# Mutations in a nanobody designed against a PilT domain protein

The target was a PilT protein domain protein from Spirochaetia.

Target sequence: MKRILIDTNIILDYLMNRDPFFENSKKIIDLCVNNIIECYIAAHTITNLFYILRKYYSYSERKEIILELYKIFTIIPIDDKKINLVLIDKDCKDIEDGLQIECAKEYDLDYIVTRNTSDFFNSKIKAIEHNIFITLIE

Starting nanobody, numbered sequentially along the chain: EVQLVESGGGLVQTGGSLRLSCTASGSISLFIQIGWYRQVPGTQYELVAGINNGGSTKYEDSVKGRFTISRDNAKNTLYLQMNSLKPEDTGMYYCAGERPFRDDPSWGQGTQVTVSS

Modelled complex:
């Protein structure tokens, strides 16, 4: 069973029906729901979801969405060690992507699943596009 | 747990119109995809019309131009306006949809539409 960090954008594309990414994002989420893969997210994904979805959903609706997500995802905590590693890394251009990488490293995950692997170019944990990952597990 | 309750079915002559309503017990805006399905006895369920949370719609080819799906998030209600009805449209119509992070779609109990020749 593959152990996968799910990039925040996969979840957003799924929740917001963002074409052309929705279909592949839904396939990834369905694999999580059906326990075909073990799915992980970094803890800051939760706060990012609350912020971005505020434009579309009430506070209570967003809580409801996140409570359902909790049933199928393992949340990787963010501590000061991971924050420091990201801040001192001269190759890190985006703190949110860097924190996802450090979470995937800590749990020794198999892949980071994303729609844009260039955002994870320096990751020791392999980044893979959702459409390519789907073909690997078929 | 969200309940879906359909209404607005009935008996109508060929060429007539009906409007189906589907009221959700919770927020209808949380459905990633929601729509109307129909079943003629002895057949499979078929999607008639669907709408996603972004507002994009999809229609079965045989109903395009005759049926219009819409929703009112403030009233937690999904609608199907059915015009130019044909005997082939006869069947039980169900409201059904998918909520995020689930593998079990929500279904209503259905409302009968009968189109007489």
């Amino acid at each position: 069973m593959k152990r996968i960090l799910i990039d925040t954008n996969i979840i957003l594309d799924y929740l917001m029906n963002r074409d052309p990414f929705f279909e592949n994002s839904k396939k990834i989420i369905d694999l999580c729901v059906n326990n075909i893969i073990e799915c992980y997210i970094a803890a800051h994904t939760i706060t990012n979801l609350f912020y971005i979805l505020r434009k579309y959903y009430s506070y209570s609706e967003r809580k409801e969405i996140i409570l359902e997500l909790y049933k199928i995802f393992t949340i990787i905590p963010i501590d000061d060690k991971k924050i420091n590693l990201v801040l001192i890394d001269k190759d890190c251009k985006d703190i949110e992507d860097g924190l996802q990488i450090e979470c995937a490293k800590e749990y020794d995950l198999d892949y980071i699943v994303t729609r844009n692997t260039s955002d994870f170019f320096n990751s020791k944990i392999k980044a893979i596009e959702h459409n390519i990952f789907i073909t690997l597990i078929e | 747990e969200v309940q879906l309750v359909e209404s607005g079915g009935g008996l109508v002559q060929t060429g007539g119109s009906l409007r189906l309503s589907c009221t959700a017990s919770g927020s209808i805006s949380l459905f990633i995809q929601i729509g109307w399905y129909r079943q003629v006895p002895g057949t499979q369920y078929e999607l008639v019309a669907g709408i996603n949370n972004g507002g994009s719609t999809k229609y079965e080819d045989s109903v395009k131009g005759r049926f219009t799906i819409s929703r009112d998030n403030a009233k937690n209600t999904l609608y199907l306006q059915m015009n130019s009805l044909k005997p082939e449209d006869t069947g039980m119509y169900y409201c059904a949809g998918e909520r995020p992070f689930r593998d079990d779609p929500s279904w209503g109990q259905g409302t009968q539409v009968t189109v007489s020749s």

None of these binders was made or assayed, so every structure and outcome is a prediction.

## L30F/E98D

The L30F/E98D mutant was a poorer predicted binder than the starting design, which remained the current lead. In CDR1, L30 had rested against target Y57, E61, E64 and I65, and the larger phenylalanine kept all but Y57. In CDR3, E98 had formed a salt bridge with target K26 that the shorter aspartate did not make. Binder R99 also lost its salt bridge to target E64. Either the altered packing or the lost charge pairing could have been responsible.

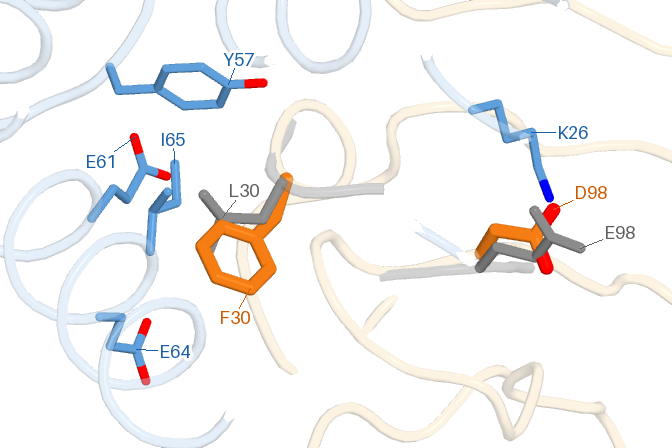
L30F/E98D with target K26, Y57, E61, E64 and I65, showing old side chains in gray, new ones in orange and target residues in blue. Throughout, dashed lines are the polar contacts of just the one model drawn; the text goes by what most predictions agree on, which may be fewer bonds.

## N53Q/R102N

Predicted affinity decreased with N53Q/R102N. In CDR2, N53 had hydrogen-bonded to target N17, Y57 and the backbone of L15. Glutamine, longer by a methylene, gave up the N17 bond while gaining contact with target L15 and M16. In CDR3, N102 lost the arginine's salt bridge to target E68, along with its closeness to the like-charged K71. New contacts from binder Q33 to target F22 and binder D103 to target N34 apparently did not compensate.

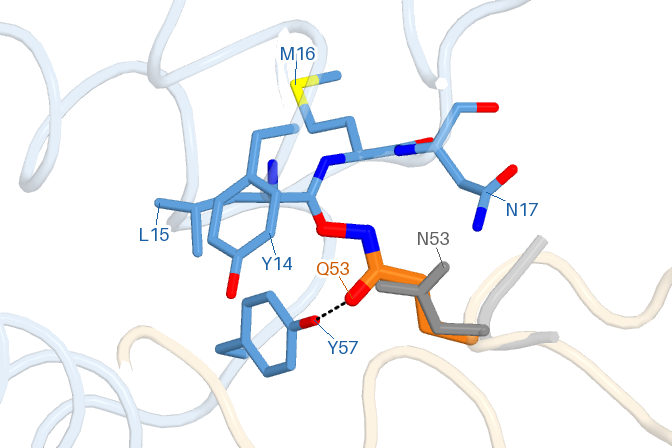
N53Q among target Y14, L15, M16, N17 and Y57.

## S27V/F101I

S27V/F101I was predicted to destabilize the complex severely. The mutant could not be placed reliably on the target, so only the old contacts were informative. S27 in CDR1 had hydrogen-bonded to target E61, while F101 in CDR3 had filled a largely hydrophobic pocket formed by target Y14, L15, I29, E68, L69, I72 and F73. A smaller, branched isoleucine would plausibly fill that space poorly, although its effect was not separated from that of S27V.

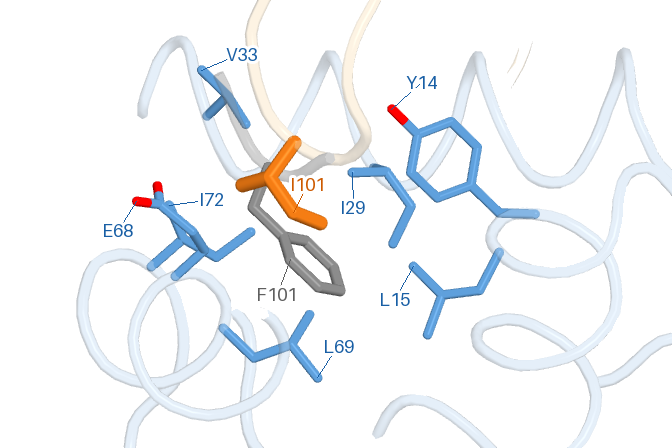
F101I with target Y14, L15, I29, V33, E68, L69 and I72.

## S27T/I32V

The CDR1 pair S27T/I32V was expected to hurt binding. T27 stayed against target E61 but no longer hydrogen-bonded to it. V32 reproduced the isoleucine's contacts, touching target Y14 and F22 and bonding through its backbone to N17. The missing hydrogen bond or the smaller hydrophobic surface of valine may have mattered, but such similar contacts offered no firm explanation.

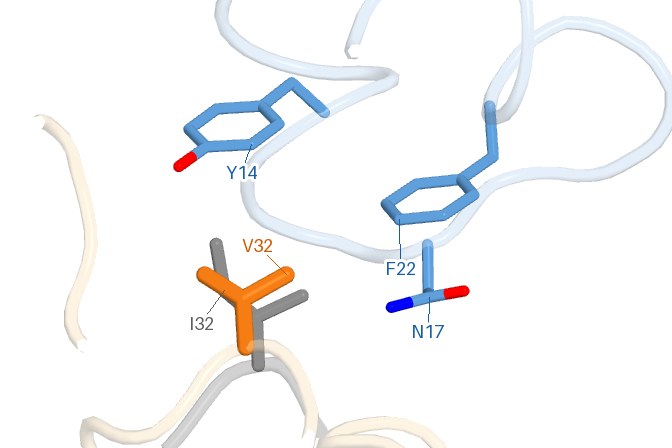
I32V beside target Y14, N17 and F22.

## I28M/I32L

Predicted affinity increased with I28M/I32L, and this mutant became the current lead. Binder position 28 made no lasting target contact as either residue. L32 still lay against target Y14 but exchanged F22 for L15, and both its backbone and binder N52 lost their hydrogen bonds to target N17. Leucine branches farther from the backbone than isoleucine and may have fitted the Y14 and L15 surface more closely, though an indirect contribution from M28 could not be excluded.

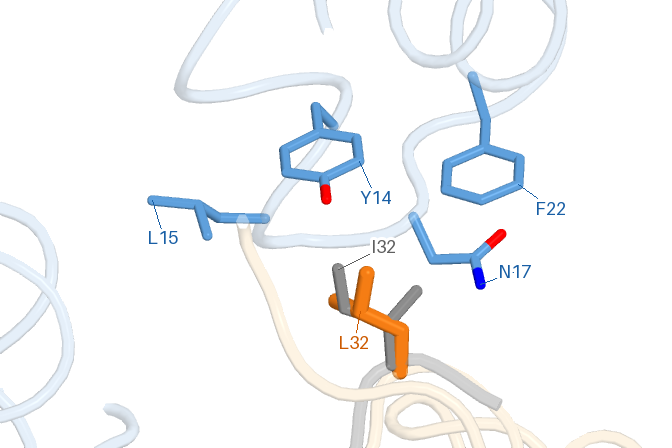
I32L with target Y14, L15, N17 and F22.

## S27P/N52D

Built on the new lead, S27P/N52D was a poorer predicted binder and was not retained. Proline touched target E61 and E64 but, having neither a hydroxyl nor a backbone NH, could not donate a hydrogen bond to E61. In CDR2, D52 gained a hydrogen bond to target N17, which N52 had only grazed. That gain may have been outweighed by proline's constraint on the loop or by the cost of partly burying a new negative charge.

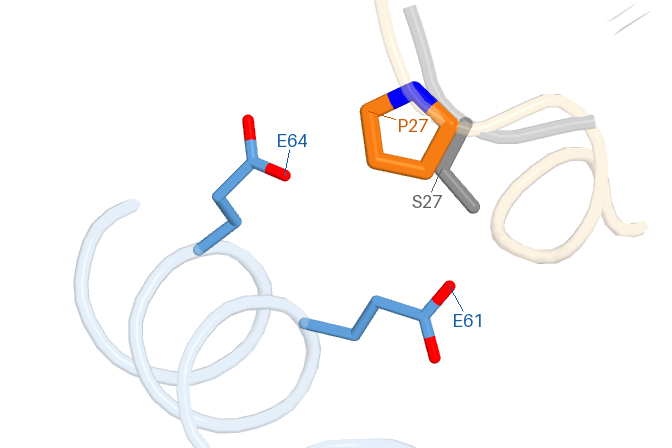
S27P next to target E61 and E64.

## F101Y/R102I

A large fall in predicted affinity followed F101Y/R102I, and no dependable binding geometry emerged. In the current lead, R102 made only marginal contact with target V33 and E68, whereas F101 was enclosed by target residues including Y14, L15, I29 and L69. This made the tyrosine the likelier cause, since its hydroxyl would need both room and a polar partner in a mostly nonpolar pocket. R102I might also have disturbed the loop.

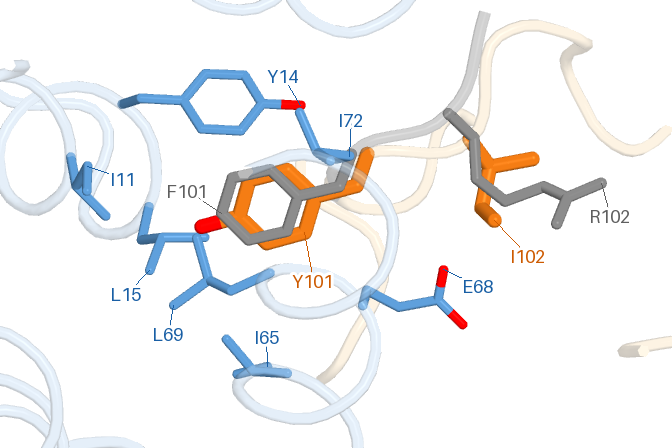
F101Y/R102I with target I11, Y14, L15, I65, E68, L69 and I72.

## S27T/R99Q

S27T/R99Q was predicted to destabilize the complex. T27 remained in contact with target E61, but its hydrogen bond went to E64 instead. In CDR3, R99 had formed a salt bridge with that same E64, and the neutral glutamine merely brushed target Y14. A hydroxyl was probably an inadequate substitute for a positive charge beside this acidic helix, although neither mutation was examined alone.

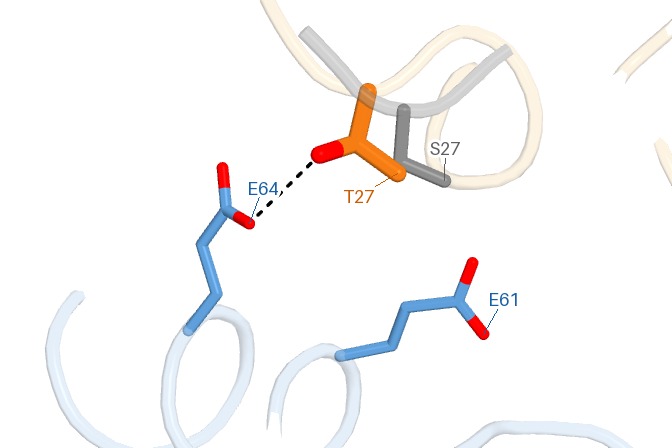
S27T beside target E61 and E64.

## L30S/F101M

The L30S/F101M mutant was a far poorer predicted binder, with no trustworthy model of its complex. Both mutations altered extensively packed side chains. Serine is too small and polar to cover target Y57, E61, E64 and I65 as L30 had, and methionine, though hydrophobic, lacks the flat, rigid ring that F101 placed in the target pocket. Weakening both anchors together was a plausible reason for the size of the loss.

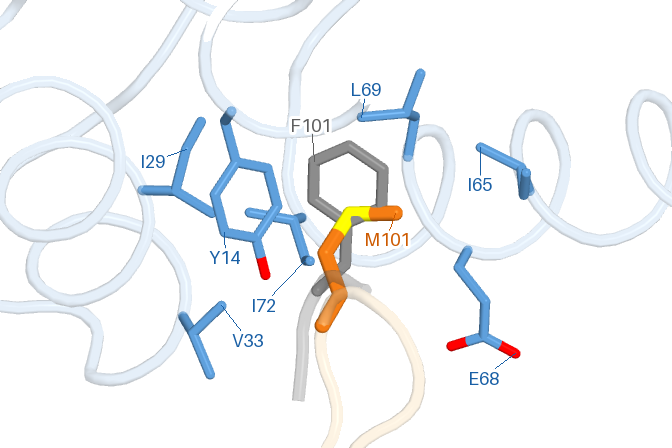
F101M with target Y14, I29, V33, I65, E68, L69 and I72.

## G54M/D103T

G54M/D103T was predicted to stabilize the complex, and both mutations joined I28M/I32L in the current lead. G54 in CDR2 had made no persistent contact, whereas methionine reached target M16 and Y56. In CDR3, T103 lay against target V33 as the aspartate had, and the backbone of binder L32 regained its hydrogen bond to target N17. The benefit could have come from the added hydrophobic contact, from placing an uncharged residue against a valine, or from both.

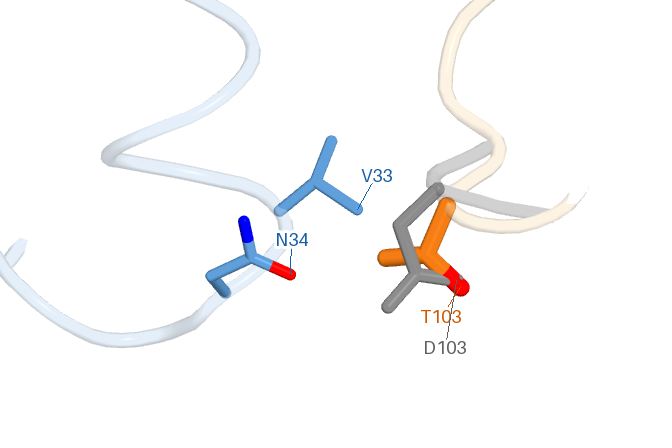
D103T near target V33 and N34.

## S29A/P105L

Predicted affinity was essentially unchanged by S29A/P105L, so the current lead stood. In CDR1, alanine lost the serine's hydrogen bond to target E61 and settled against Y57 instead. Binder position 105 had no stable target contact before or after, and binder E98 came near the like-charged target D30. The S29 hydrogen bond therefore seemed dispensable, or at least replaceable by a small nonpolar contact.

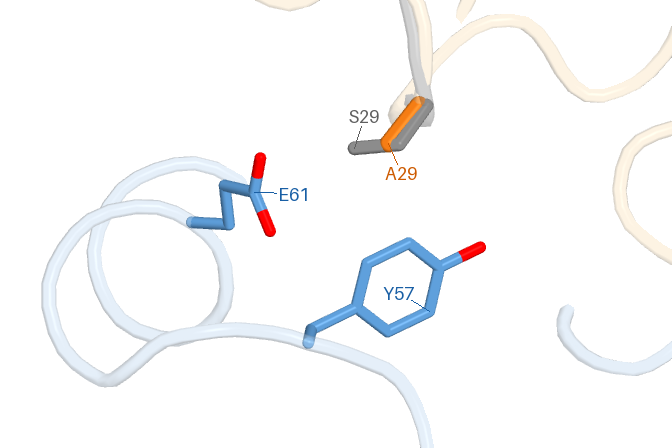
S29A with target Y57 and E61.

## M54W/R99E

M54W/R99E was expected to hurt binding greatly. Tryptophan preserved the contacts with target M16 and Y56 and added a hydrogen bond to the M16 backbone. E99, however, lost the salt bridge to target E64 and only skimmed Y14. CDR1 also loosened, as binder S29 and L32 lost their hydrogen bonds to target E61 and N17, and binder L30 left target Y57. Charge reversal near an acidic helix was a likely cause, but the bulky tryptophan may also have shifted the binder.

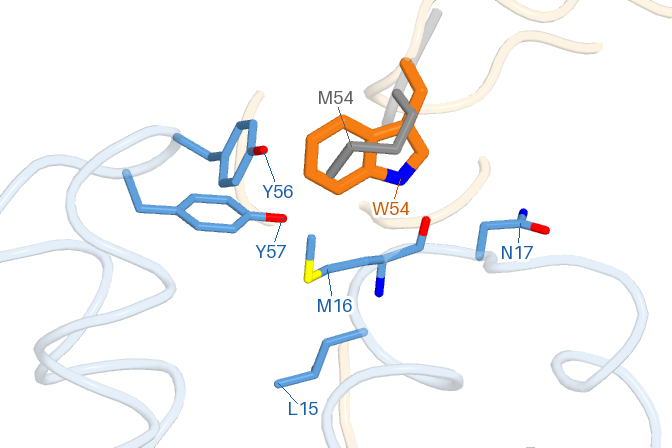
M54W among target L15, M16, N17, Y56 and Y57.

## R102Q/T103S

R102Q/T103S was expected neither to help nor to hurt, and it was not carried forward. Q102, like the arginine, stayed at the fringe of target V33 and E68. Serine lacks the threonine's methyl group, and packing against target V33 gave way to glancing contact with V33 and N34. This edge of the interface appeared to tolerate neutral polar side chains.

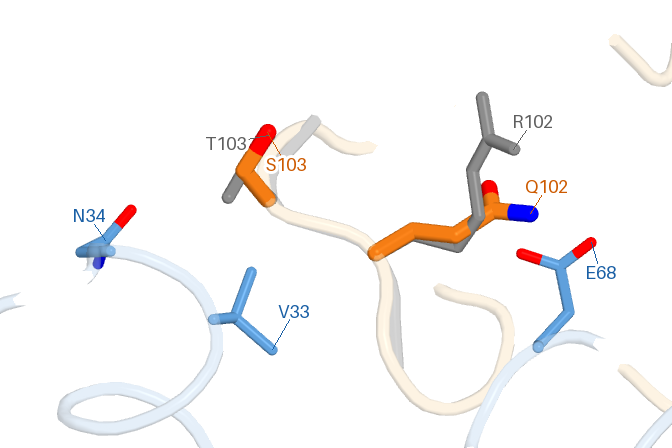
R102Q/T103S with target V33, N34 and E68.

## S29Y/L32E

With S29Y/L32E, predicted affinity decreased sharply. Y29 lost the hydrogen bond to target E61 and leaned on Y57, which binder L30 no longer contacted. E32 touched target F22 but gave up the leucine's contacts with Y14 and L15 and its backbone bond to N17, while binder P100 gained contact with target Y14. A carboxylate probably suited this hydrophobic patch poorly, and the tyrosine may have crowded L30 away from its partner.

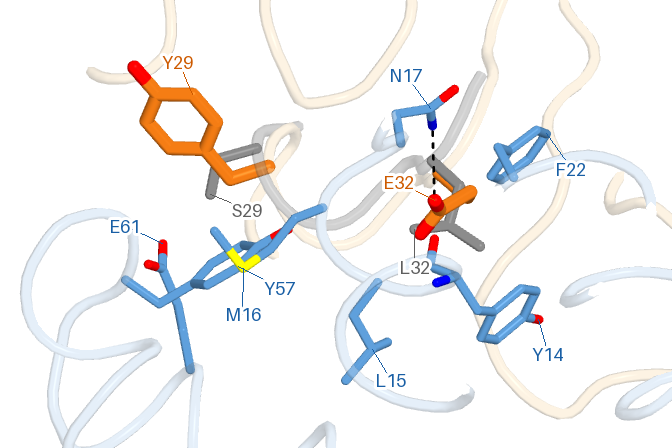
S29Y/L32E with target Y14, L15, M16, N17, F22, Y57 and E61.

## L30Y/N52S

L30Y/N52S gave a poorer predicted binder. Y30 hydrogen-bonded to target E64 and still touched E61, but it lost Y57 and I65, and binder S27 no longer packed against target E61. S52 contacted target N17 much as the asparagine had. As in the mutant containing L30F, an aromatic ring failed to preserve the Y57 contact, suggesting that leucine's shape suited this site better than extra bulk did.

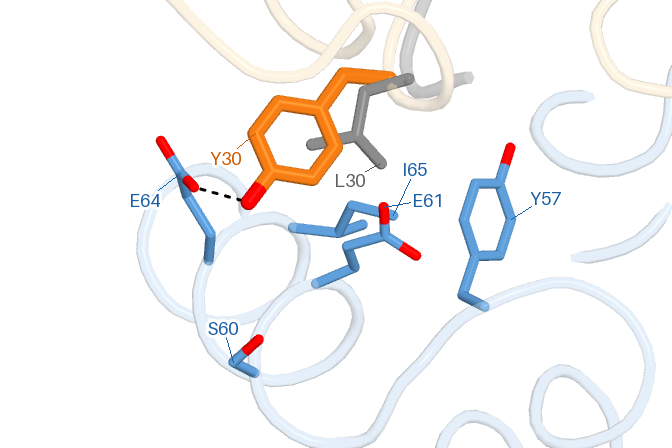
L30Y with target Y57, S60, E61, E64 and I65.

## M54I/F101V

M54I/F101V was predicted to destabilize the complex markedly. V101 retained the backbone hydrogen bond to target Y14 and the contacts with E68, L69 and I72, but its short side chain no longer packed against Y14, L15, I29 or F73. I54 touched target N17 in place of M16 and Y56. Both beta-branched residues seemed to lack the reach of those they replaced, leaving hydrophobic target surface uncovered.

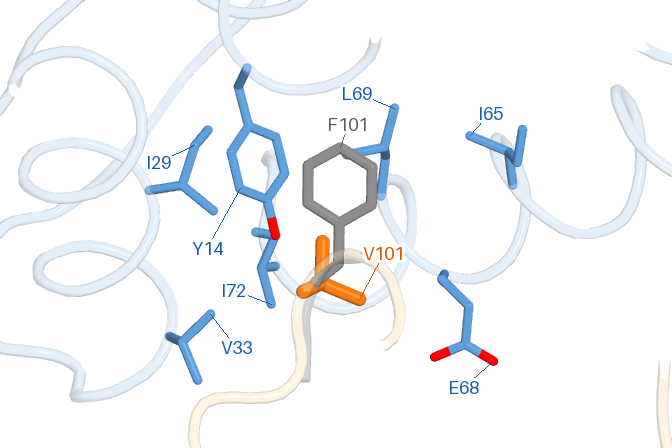
F101V with target Y14, I29, V33, I65, E68, L69 and I72.

## S27A/R102K

The S27A/R102K mutant was predicted to bind about as well as the current lead, which was kept. Alanine lost the hydrogen bond to target E61 and scarcely reached that residue. Lysine, unlike the loosely engaged arginine, formed a salt bridge with target E68, although it also approached the positive K71. Either these changes offset each other or each mattered little, so the S27 hydrogen bond could not be considered essential.

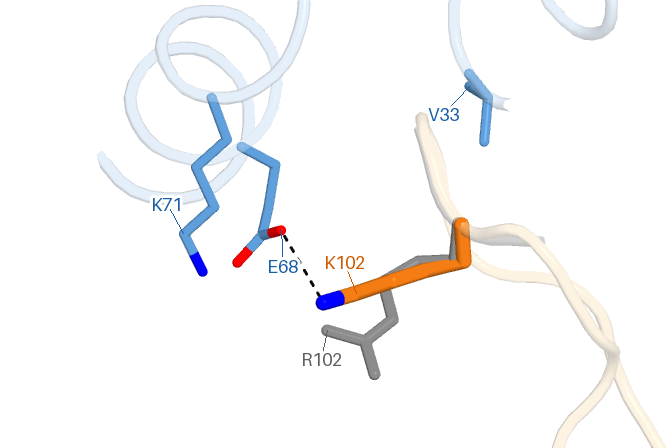
R102K near target V33, E68 and K71.

## N53L/R99Q

Predicted affinity dropped steeply with N53L/R99Q. Leucine resembles asparagine in size but has no amide, and L53 simply rested on target Y57, without the hydrogen bonds to N17, Y57 and the L15 backbone. Q99 again lost the salt bridge to target E64. The decline exceeded that of S27T/R99Q, which suggested an important role for the N53 bonds, although the two mutants came from different leads.

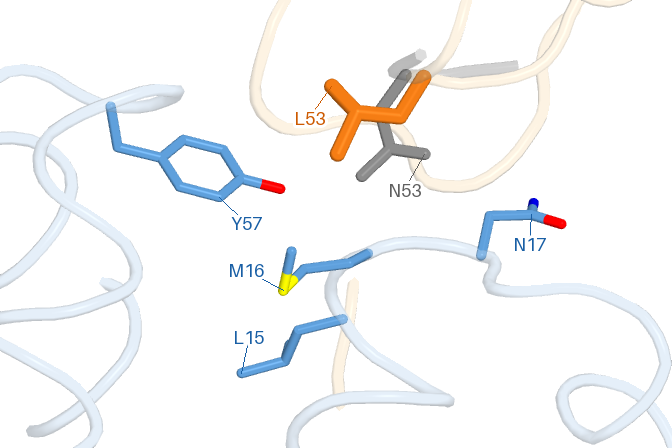
N53L with target L15, M16, N17 and Y57.

## The design carrying I28M/I32L/G54M/D103T

The best design overall carried I28M/I32L/G54M/D103T. It was a better predicted binder than the starting nanobody, and its interface was modelled with confidence.

Final sequence: EVQLVESGGGLVQTGGSLRLSCTASGSMSLFLQIGWYRQVPGTQYELVAGINNMGSTKYEDSVKGRFTISRDNAKNTLYLQMNSLKPEDTGMYYCAGERPFRTDPSWGQGTQVTVSS

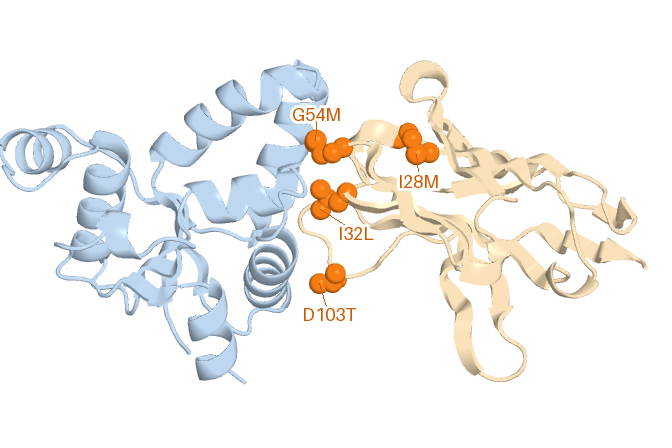
The whole final complex, with the target in pale blue, the binder in pale orange and the side chains that differ from the start as orange spheres.

Because mutations came in pairs, the preferences of single positions remained inferences. Most consistently, the predictions favored phenylalanine at binder position 101, in the pocket lined by target Y14, L15, I29, L69, I72 and F73. Every mutant with isoleucine, tyrosine, methionine or valine there fared far worse. Around this anchor they favored leucine at 30 against target Y57 and I65, leucine at 32 against target Y14 and L15, and a long, flexible methionine at 54 reaching target M16 and Y56.

Among polar contacts, the predictions favored asparagine at binder position 53, bonded to target L15, N17 and Y57, and complementary charges, with binder R99 facing target E64 and, less certainly, binder E98 facing target K26. Small residues, serine or alanine, were accommodated at binder positions 27 and 29. Position 102 accepted arginine, lysine or glutamine, and 103 accepted threonine or serine. The changes to avoid, on these predictions, were replacing F101, putting an aromatic or small polar residue at 30, introducing an acidic residue at 32, lengthening or removing the amide side chain at 53, and neutralizing or reversing the charge at 99.